# An antibody Fv against a RelE/ParE family toxin

The binder covered a surface formed by two helices, the N-terminal strand and a neighbouring strand and loop of a type II toxin-antitoxin RelE/ParE family toxin from unclassified Elusimicrobiota. All structures and outcomes described here came from computed models of the complex, not from measurement.

Target sequence: MWAIEYVHEAVKQLKSLPASDRRKVITKLEKTAETENPTLFPHVNFLAGKLKGFYRLRVSNIRVIFQMEHGSRTITVFTVLHRKNAYRKK

Starting Fv: VH: EVKLEESGGGLVQPGGSMKLSCVASGISIDFRYMSWVRQSPEKGLEWVAEIRSEVYDYATHYAASVKGRFTISRDDSKSSVYLQMNNLRPEDTGIYYCTTRAGERSHLQYWGQGTSLTVSS VL: DIVLTQSPASLAVSLGQRATISCRASESLLYKGNNLLNWFQQRPGQPPKLLIYAASNLKSGVPARFSGSGSGTDFSLNIHPMEEDDTAMYFCQQSYQLPLTFGGGTKLEIK

Here is the predicted structure of the unmutated complex.
């Protein structure tokens, strides 16, 4: 079991989603936190480059960016964006 | 710093009513389960009620000892949780804590300082 | 309801020694590889404070002298070395199912 924390920006982003999308993300994160190793959970990928040290969870068209603190077994959610918006800006 | 602050306790006669409030700061309650837990010398720590987040349509659950008499509610825009207590009994006497967890299987992570309720003639 | 039985009810331990508190659940607390048993400390006049969740996970900021172990129905909280600040009540609590339930508590004192 992993603890879940949301940074302020992630809360704002979740609140801006349509209600059905918000439900899908929250329930998927709760299920991810119940696994022994969230990195092996379906649709979780380790990120490289500028986001090295972060993980991405895909939930339908939504991308969730998070970190894992293994010592405290805590998932910290940093970003929640629609797939289209997550990759368009450089 | 995460902070949960309860208020509204006091002395009330049996059969009376009281409303407790809890205000959260330093944390968003929007995606959390919010709960009330009470403590007395006779019964120890006892879970009382819980309200889920908007994602779960604010679903509520109650301990059998309070069902039908207590109503938990929340106002996320005010970062607040409430416990309306009706038809109070002496066995409802105790310290009432506001506490929170992230999901159905998660631990009670943050606790308030508590507010005291005494139900006595 | 899941009943949690703590032992001992009271324990006195010399400074620097090991304190061990046990918690037994009336049903298994194992859910998808997680043992959903948590430990709380309560100092006089203060609310309960989380120490350990899911049997063995130390909450951020809690000293490493606290540790938890166990599986299924039998769990332990260990404190080593015992320090003066550790004088408190200790409670186990299960998050397996509603109603959430607590153990009766263990009073820990310096000998």
């Amino acid at each position: 079991m992993w603890a879940i924390e949301y940074v302020h920006e992630a809360v704002k982003q979740l609140k801006s989603l349509p209600a059905s999308d918000r439900r899908k993300v929250i329930t998927k994160l709760e299920k991810t936190a119940e696994t022994e190793n969230p990195t092996l959970f379906p649709h979780v990928n380790f990120l490289a480059g500028k986001l090295k040290g972060f993980y991405r969870l895909r939930v339908s068209n939504i991308r969730v960016i998070f970190q894992m603190e293994h010592g405290s077994r805590t998932i910290t959610v940093f970003t929640v964006l629609h797939r289209k918006n997550a990759y368009r800006k450089k | 710093e995460v902070k949960l602050e309860e208020s509204g306790g006091g002395l009330v006669q049996p059969g009376g009513s009281m409303k407790l409030s809890c205000v959260a700061s330093g944390i968003s309650i929007d995606f959390r389960y919010m709960s009330w837990v009470r403590q007395s010398p006779e019964k120890g720590l006892e879970w009382v009620a819980e309200i889920r987040s908007e994602v779960y349509d604010y679903a509520t659950h109650y301990a059998a000892s309070v069902k039908g008499r207590f109503t938990i509610s929340r106002d996320d825009s005010k970062s607040s949780v409430y416990l309306q207590m009706n038809n109070l009994r002496p066995e409802d006497t105790g310290i009432y804590y506001c506490t929170t967890r992230a999901g159905e299987r998660s631990h009670l992570q943050y606790w308030g300082q508590g507010t005291s309720l005494t139900v006595s003639s | 309801d899941i009943v949690l039985t703590q032992s001992p009810a009271s324990l006195a331990v010399s400074l620097g020694q090991r304190a061990t508190i046990s918690c037994r659940a009336s049903e298994s607390l194992l859910y998808k590889g997680n043992n959903l048993l948590n430990w709380f400390q309560q100092r006089p006049g203060q609310p309960p404070k989380l120490l350990i969740y899911a049997a063995s996970n130390l909450k951020s900021g809690v000293p490493a002298r606290f540790s938890g172990s166990g599986s299924g129905t039998d769990f332990s909280l260990n404190i080593h070395p015992m320090e003066e600040d550790d004088t408190a009540m200790y409670f186990c609590q299960q998050s397996y199912q509603l109603p959430l339930t607590f153990g009766g508590g263990t009073k820990l004192e310096i000998k």

Numbering is sequential along each chain. HC and LC mark the binder's heavy and light chains; unmarked residues belong to the target. At the outset, HC Phe31 and HC Val55 lay against the helices, flanked by salt bridges to Lys15, Arg22 and Arg23. The heavy chain also engaged Glu5 and Glu30, while the light chain reached Met1, Glu34, Ser72 and Arg73. Each step was compared with the incumbent, the best design so far.

## HC alanine 102 to threonine

Changing HC alanine 102 to threonine raised predicted affinity. In CDR-H3, alanine had only grazed Ile4 and Glu30. Threonine settled against Ile4, and HC Tyr33 gained a hydrogen bond to Glu30. A small hydroxyl-bearing residue apparently suited this strand edge, and the design became the incumbent.

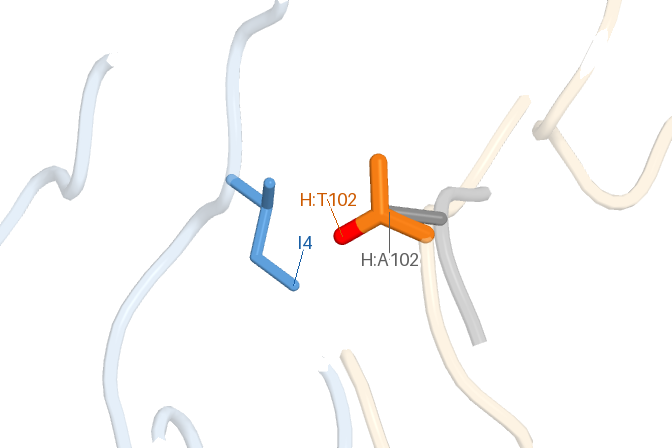
HC alanine 102 to threonine beside Ile4, with the old side chain gray, the new one orange and target residues blue. Each close-up shows one of several predicted models, with close polar atoms joined by dashes; the description keeps to bonds found in a majority of the models.

## LC leucine 58 to serine

Replacing LC leucine 58 with serine left computed binding essentially unchanged. Both residues merely brushed Gly71 and Ser72, suggesting that this CDR-L2 position contributed little. The incumbent stayed.

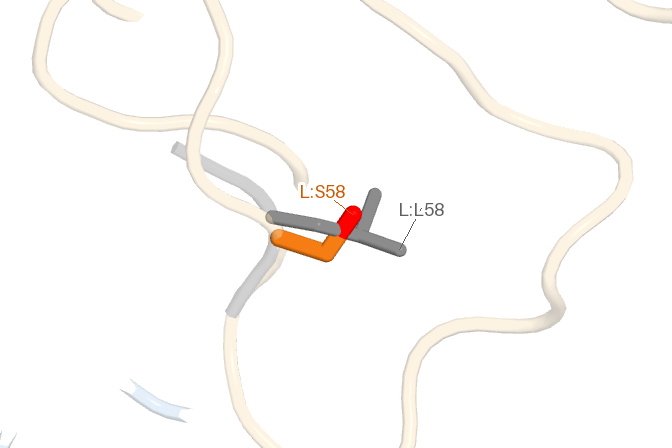
LC leucine 58 to serine, with no target residue near enough to draw.

## HC valine 55 to methionine

The edit of HC valine 55 to methionine ranked far worse. This CDR-H2 valine had nestled against Arg22, Arg23 and Ile26, with a backbone hydrogen bond to Arg23. Methionine yielded no reliable model of the complex, perhaps because the helix left too little room for a longer chain.

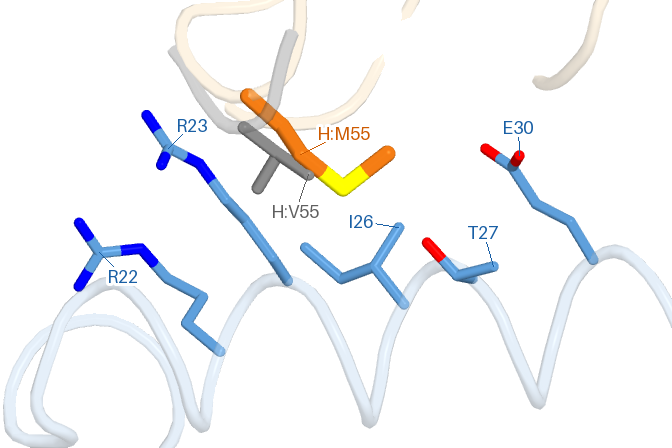
HC valine 55 to methionine near Arg22, Arg23 and Ile26.

## LC leucine 36 to arginine

Computed binding went down when LC leucine 36 was changed to arginine. The CDR-L1 arginine made fuller contact with Met1 than leucine had, and HC Thr102 gained a hydrogen bond to the Ile4 backbone. These gains did not explain the decline, although a charge beside hydrophobic methionine may have been costly.

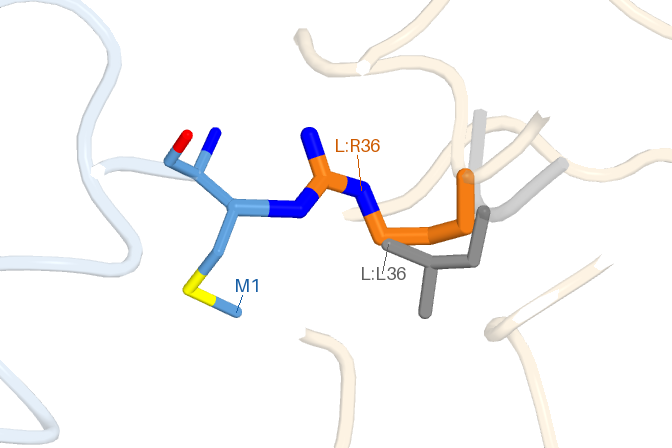
LC leucine 36 to arginine beside Met1.

## HC arginine 32 to lysine

Exchanging HC arginine 32 for lysine was predicted to weaken binding. Arginine had formed a salt bridge from CDR-H1 to Glu5, whereas lysine only skimmed Ile4 and Glu5. Since the charge was preserved, the reach and shape of the guanidinium group probably mattered.

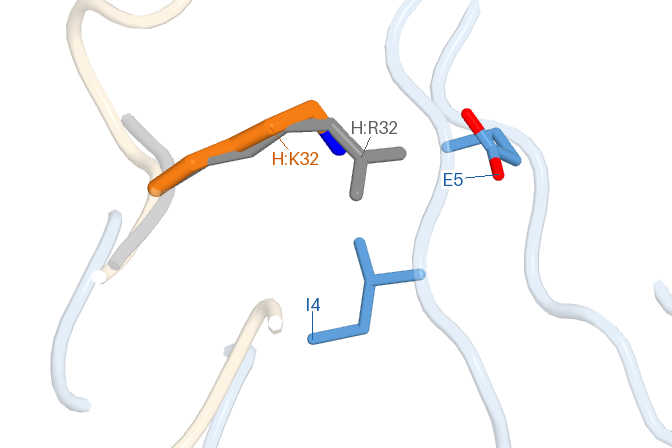
HC arginine 32 to lysine near Ile4 and Glu5.

## HC glutamate 104 to aspartate

Shortening HC glutamate 104 to aspartate lowered predicted affinity. A marginal contact with Glu30 disappeared, and although HC Arg105 came against Met1, HC Tyr33 lost its hydrogen bond to Glu30. The cost may have been indirect, through a shift in CDR-H3.

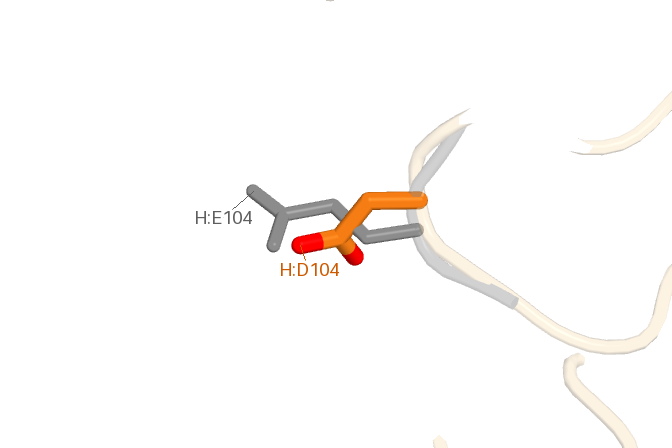
HC glutamate 104 to aspartate, with no target residue close enough to show.

## HC glycine 103 to tryptophan

With HC glycine 103 changed to tryptophan, computed binding fell sharply. Glycine had scarcely reached Glu30; tryptophan spread across Met1, Glu30, Ala33 and Glu34, and LC Tyr31 met Met1. However, the HC Tyr33 hydrogen bond to Glu30 was lost, suggesting that the added bulk disturbed the existing fit.

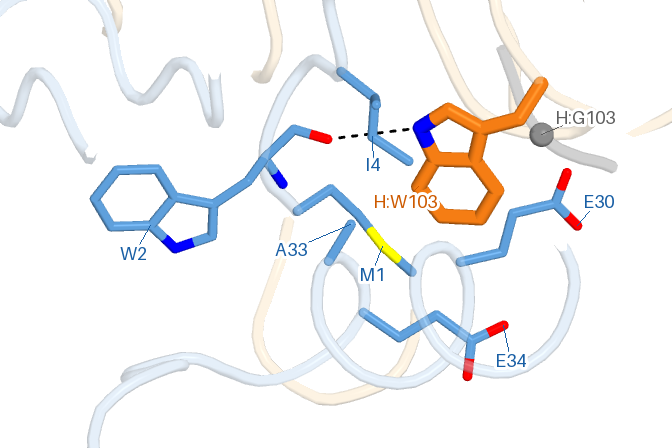
HC glycine 103 to tryptophan among Met1, Glu30, Ala33 and Glu34.

## HC isoleucine 27 to arginine

Converting HC isoleucine 27 to arginine made no appreciable difference to the ranking. Isoleucine had no stable target contact. Arginine formed a salt bridge from CDR-H1 to Glu5, and HC Thr102 bonded to the Ile4 backbone. Glu5 already had partners, which may have made another redundant, and the edit was not retained.

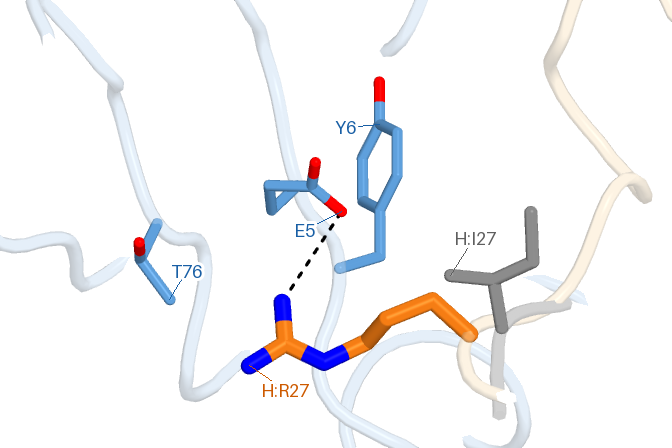
HC isoleucine 27 to arginine near Glu5, Tyr6 and Thr76.

## HC glycine 103 to asparagine

The design carrying HC glycine 103 to asparagine ranked worse. Asparagine pressed against Glu30 and LC Tyr31 engaged Glu34, but hydrogen bonds from HC Tyr110 to Glu5 and from LC Asn57 to Arg73 vanished. Together with the tryptophan result, this suggested that the loop needed glycine's small size or backbone freedom.

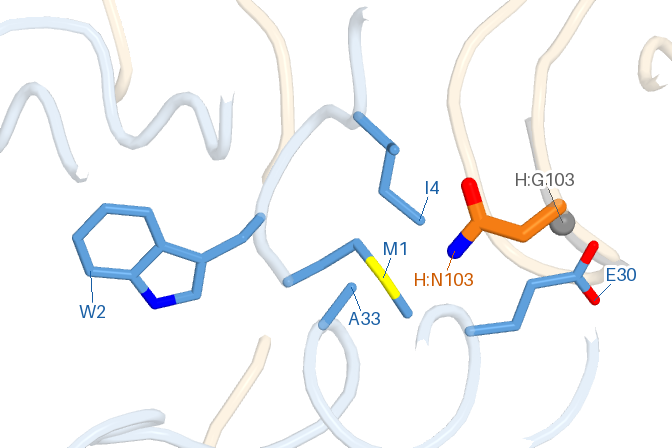
HC glycine 103 to asparagine near Ile4, Glu30 and Ala33.

## HC valine 55 to arginine

Predicted affinity was far lower after HC valine 55 became arginine. As with methionine, no dependable pose emerged in place of valine's fit against Arg22, Arg23 and Ile26. Excess length was the likely shared problem, possibly compounded here by repulsion from the target's arginines.

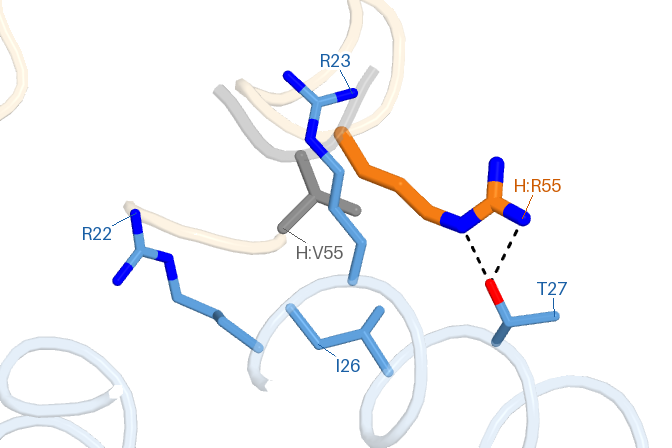
HC valine 55 to arginine near Arg22, Arg23, Ile26 and Thr27.

## HC aspartate 30 to glycine

Reducing HC aspartate 30 to glycine was predicted to weaken binding greatly. The CDR-H1 aspartate had rested against Val11 and Lys15 and paired with the lysine's charge. Glycine kept none of this and may also have loosened the loop.

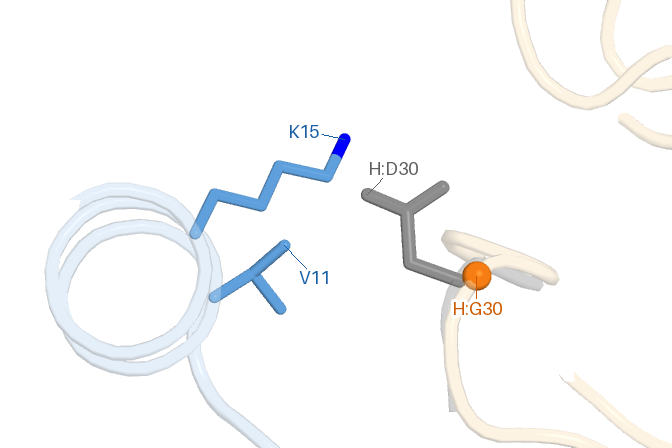
HC aspartate 30 to glycine near Val11 and Lys15.

## HC histidine 107 to arginine

Computed binding went up with HC histidine 107 changed to arginine. Histidine had lain against Ala3, whereas the longer arginine hydrogen-bonded from CDR-H3 to the backbone of Ser72 and Arg73, plausibly donating to their carbonyls. HC Thr102 bonded to the Ile4 backbone, HC Arg105 paired with Glu34, and LC Tyr31 met Met1, while LC Asn34 and LC Asn57 gave up some contacts. This design became the incumbent.

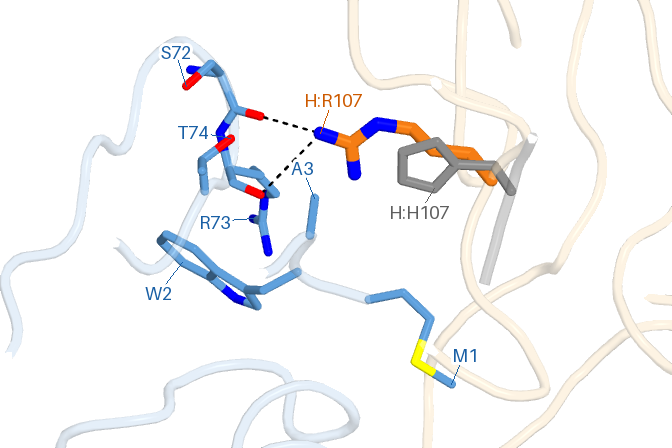
HC histidine 107 to arginine near Ala3, Ser72 and Arg73.

## HC threonine 102 to serine

Trimming HC threonine 102 to serine was predicted to strengthen binding. Serine preserved both the contact with Ile4 and the hydrogen bond to its backbone. LC Asn57 returned to Arg73, while HC Arg105 lost its salt bridge to Glu34. The contacts offered no clear explanation, though shedding the methyl may have eased a tight fit. Serine was carried forward in the new incumbent.

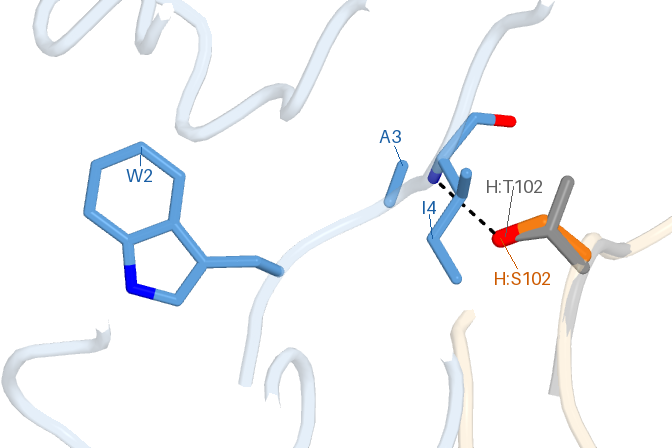
HC threonine 102 to serine beside Trp2, Ala3 and Ile4.

## HC serine 102 to alanine

Returning HC serine 102 to alanine gave much lower predicted affinity. Alanine still touched Ile4 but made no hydrogen bond to its backbone. Contacts from HC Tyr33 to Glu30 and from HC Arg107 to Arg73 also lapsed. Only a hydroxyl had been removed, which pointed to that group as the advantage shared by serine and threonine.

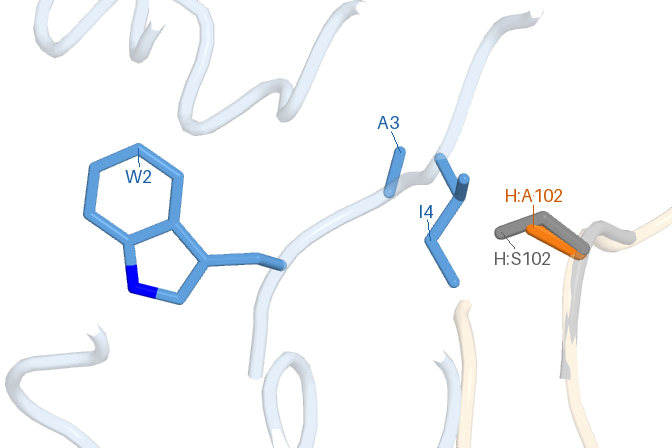
HC serine 102 to alanine beside Trp2, Ala3 and Ile4.

## HC aspartate 57 to asparagine

Neutralizing HC aspartate 57 to asparagine left predicted affinity about level, so the incumbent stood. The CDR-H2 salt bridge to Arg23 disappeared, as did the LC Asn57 contact with Arg73. That ion pair seemed dispensable, perhaps because water competed for it.

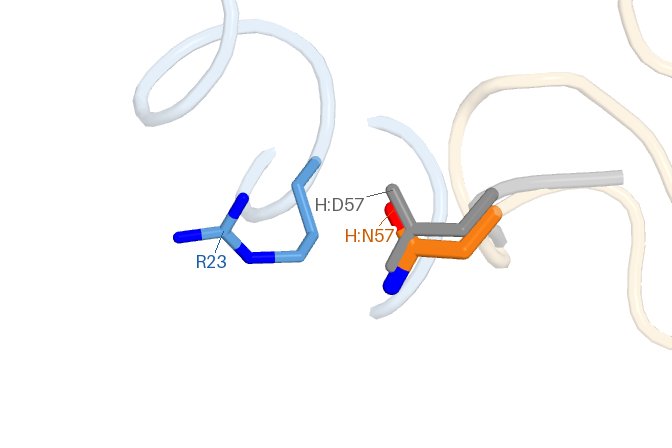
HC aspartate 57 to asparagine near Arg23.

## HC arginine 107 to alanine

Truncation of HC arginine 107 to alanine ranked worse. Alanine could not reach the backbone of Ser72 and Arg73, and a new hydrogen bond from LC Tyr53 to the Arg73 backbone apparently did not compensate. Like the comparison with histidine, this favored a long hydrogen-bond donor.

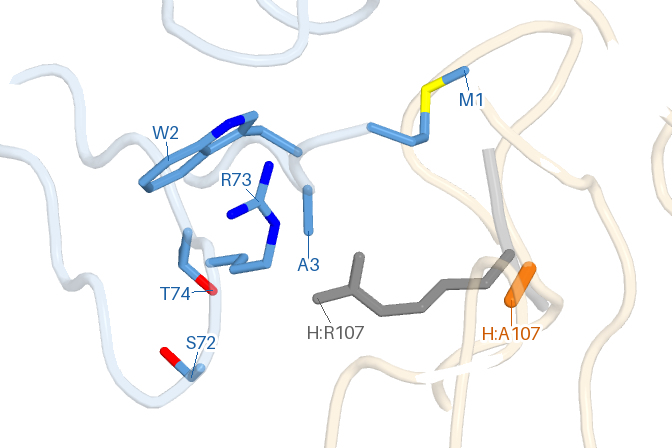
HC arginine 107 to alanine near Ala3, Ser72 and Arg73.

## LC lysine 32 to threonine

Computed binding held steady when LC lysine 32 became threonine. The CDR-L1 salt bridge to Glu34 gave way to a hydrogen bond with that residue's backbone. HC Arg105 took over the ion pair, possibly offsetting the loss, while HC Arg107 released Arg73. The incumbent kept its lysine.

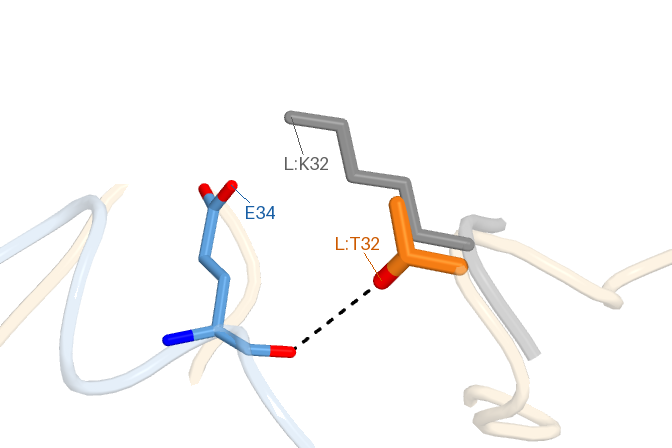
LC lysine 32 to threonine beside Glu34.

## HC tyrosine 110 to aspartate

Changing HC tyrosine 110 to aspartate lowered predicted affinity. Tyrosine had hydrogen-bonded from CDR-H3 to Glu5; aspartate, shorter and of the same charge as Glu5, made no lasting contact. HC Asp30 also left Val11 and HC Arg107 lost Arg73, suggesting a wider disturbance.

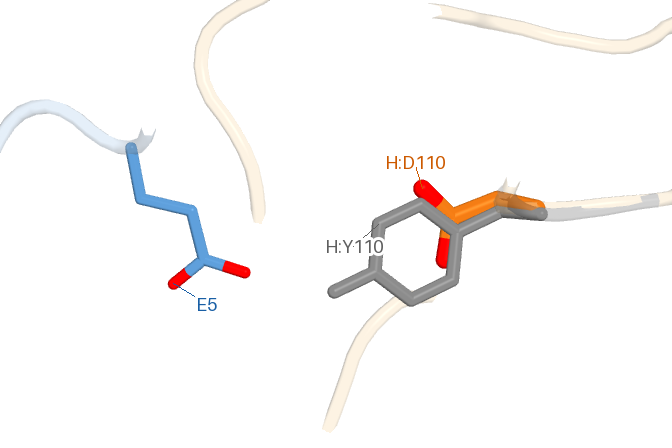
HC tyrosine 110 to aspartate near Glu5.

## The resulting design and what the target favors

The best design combined HC alanine 102 to serine, reached through threonine, with HC histidine 107 to arginine. It ranked far better than the start, and its interface was predicted with confidence.

Final Fv: VH: EVKLEESGGGLVQPGGSMKLSCVASGISIDFRYMSWVRQSPEKGLEWVAEIRSEVYDYATHYAASVKGRFTISRDDSKSSVYLQMNNLRPEDTGIYYCTTRSGERSRLQYWGQGTSLTVSS VL: DIVLTQSPASLAVSLGQRATISCRASESLLYKGNNLLNWFQQRPGQPPKLLIYAASNLKSGVPARFSGSGSGTDFSLNIHPMEEDDTAMYFCQQSYQLPLTFGGGTKLEIK

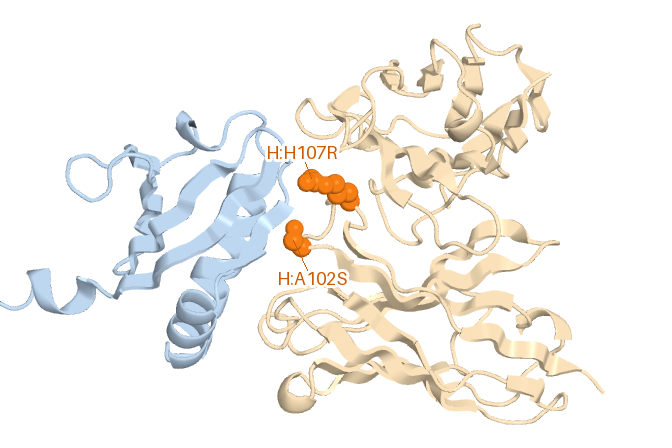
The whole final complex, with the target pale blue, the binder pale orange and side chains differing from the start as orange spheres.

Along the strands and adjoining loop, the predictions favored a small hydroxyl at HC 102 for the Ile4 backbone and arginine at HC 107 for the backbone of Ser72 and Arg73. Near Glu5, they preferred arginine at HC 32 and tyrosine at HC 110. On the helices, they favored aspartate at HC 30 opposite Lys15 and compact valine at HC 55 against Arg22, Arg23 and Ile26. HC Phe31 covered the hydrophobic patch, and HC Tyr33 and HC Tyr56 bonded to Glu30, although none of these was varied.

The predictions argued against long side chains at HC 55, replacing HC Gly103, shortening HC Glu104, arginine at LC 36 and an acid facing Glu5. Salt bridges from HC 27, HC 57 and LC 32 made little computed difference. Overall, the models favored well-placed hydrogen bonds to the target's backbone over added bulk.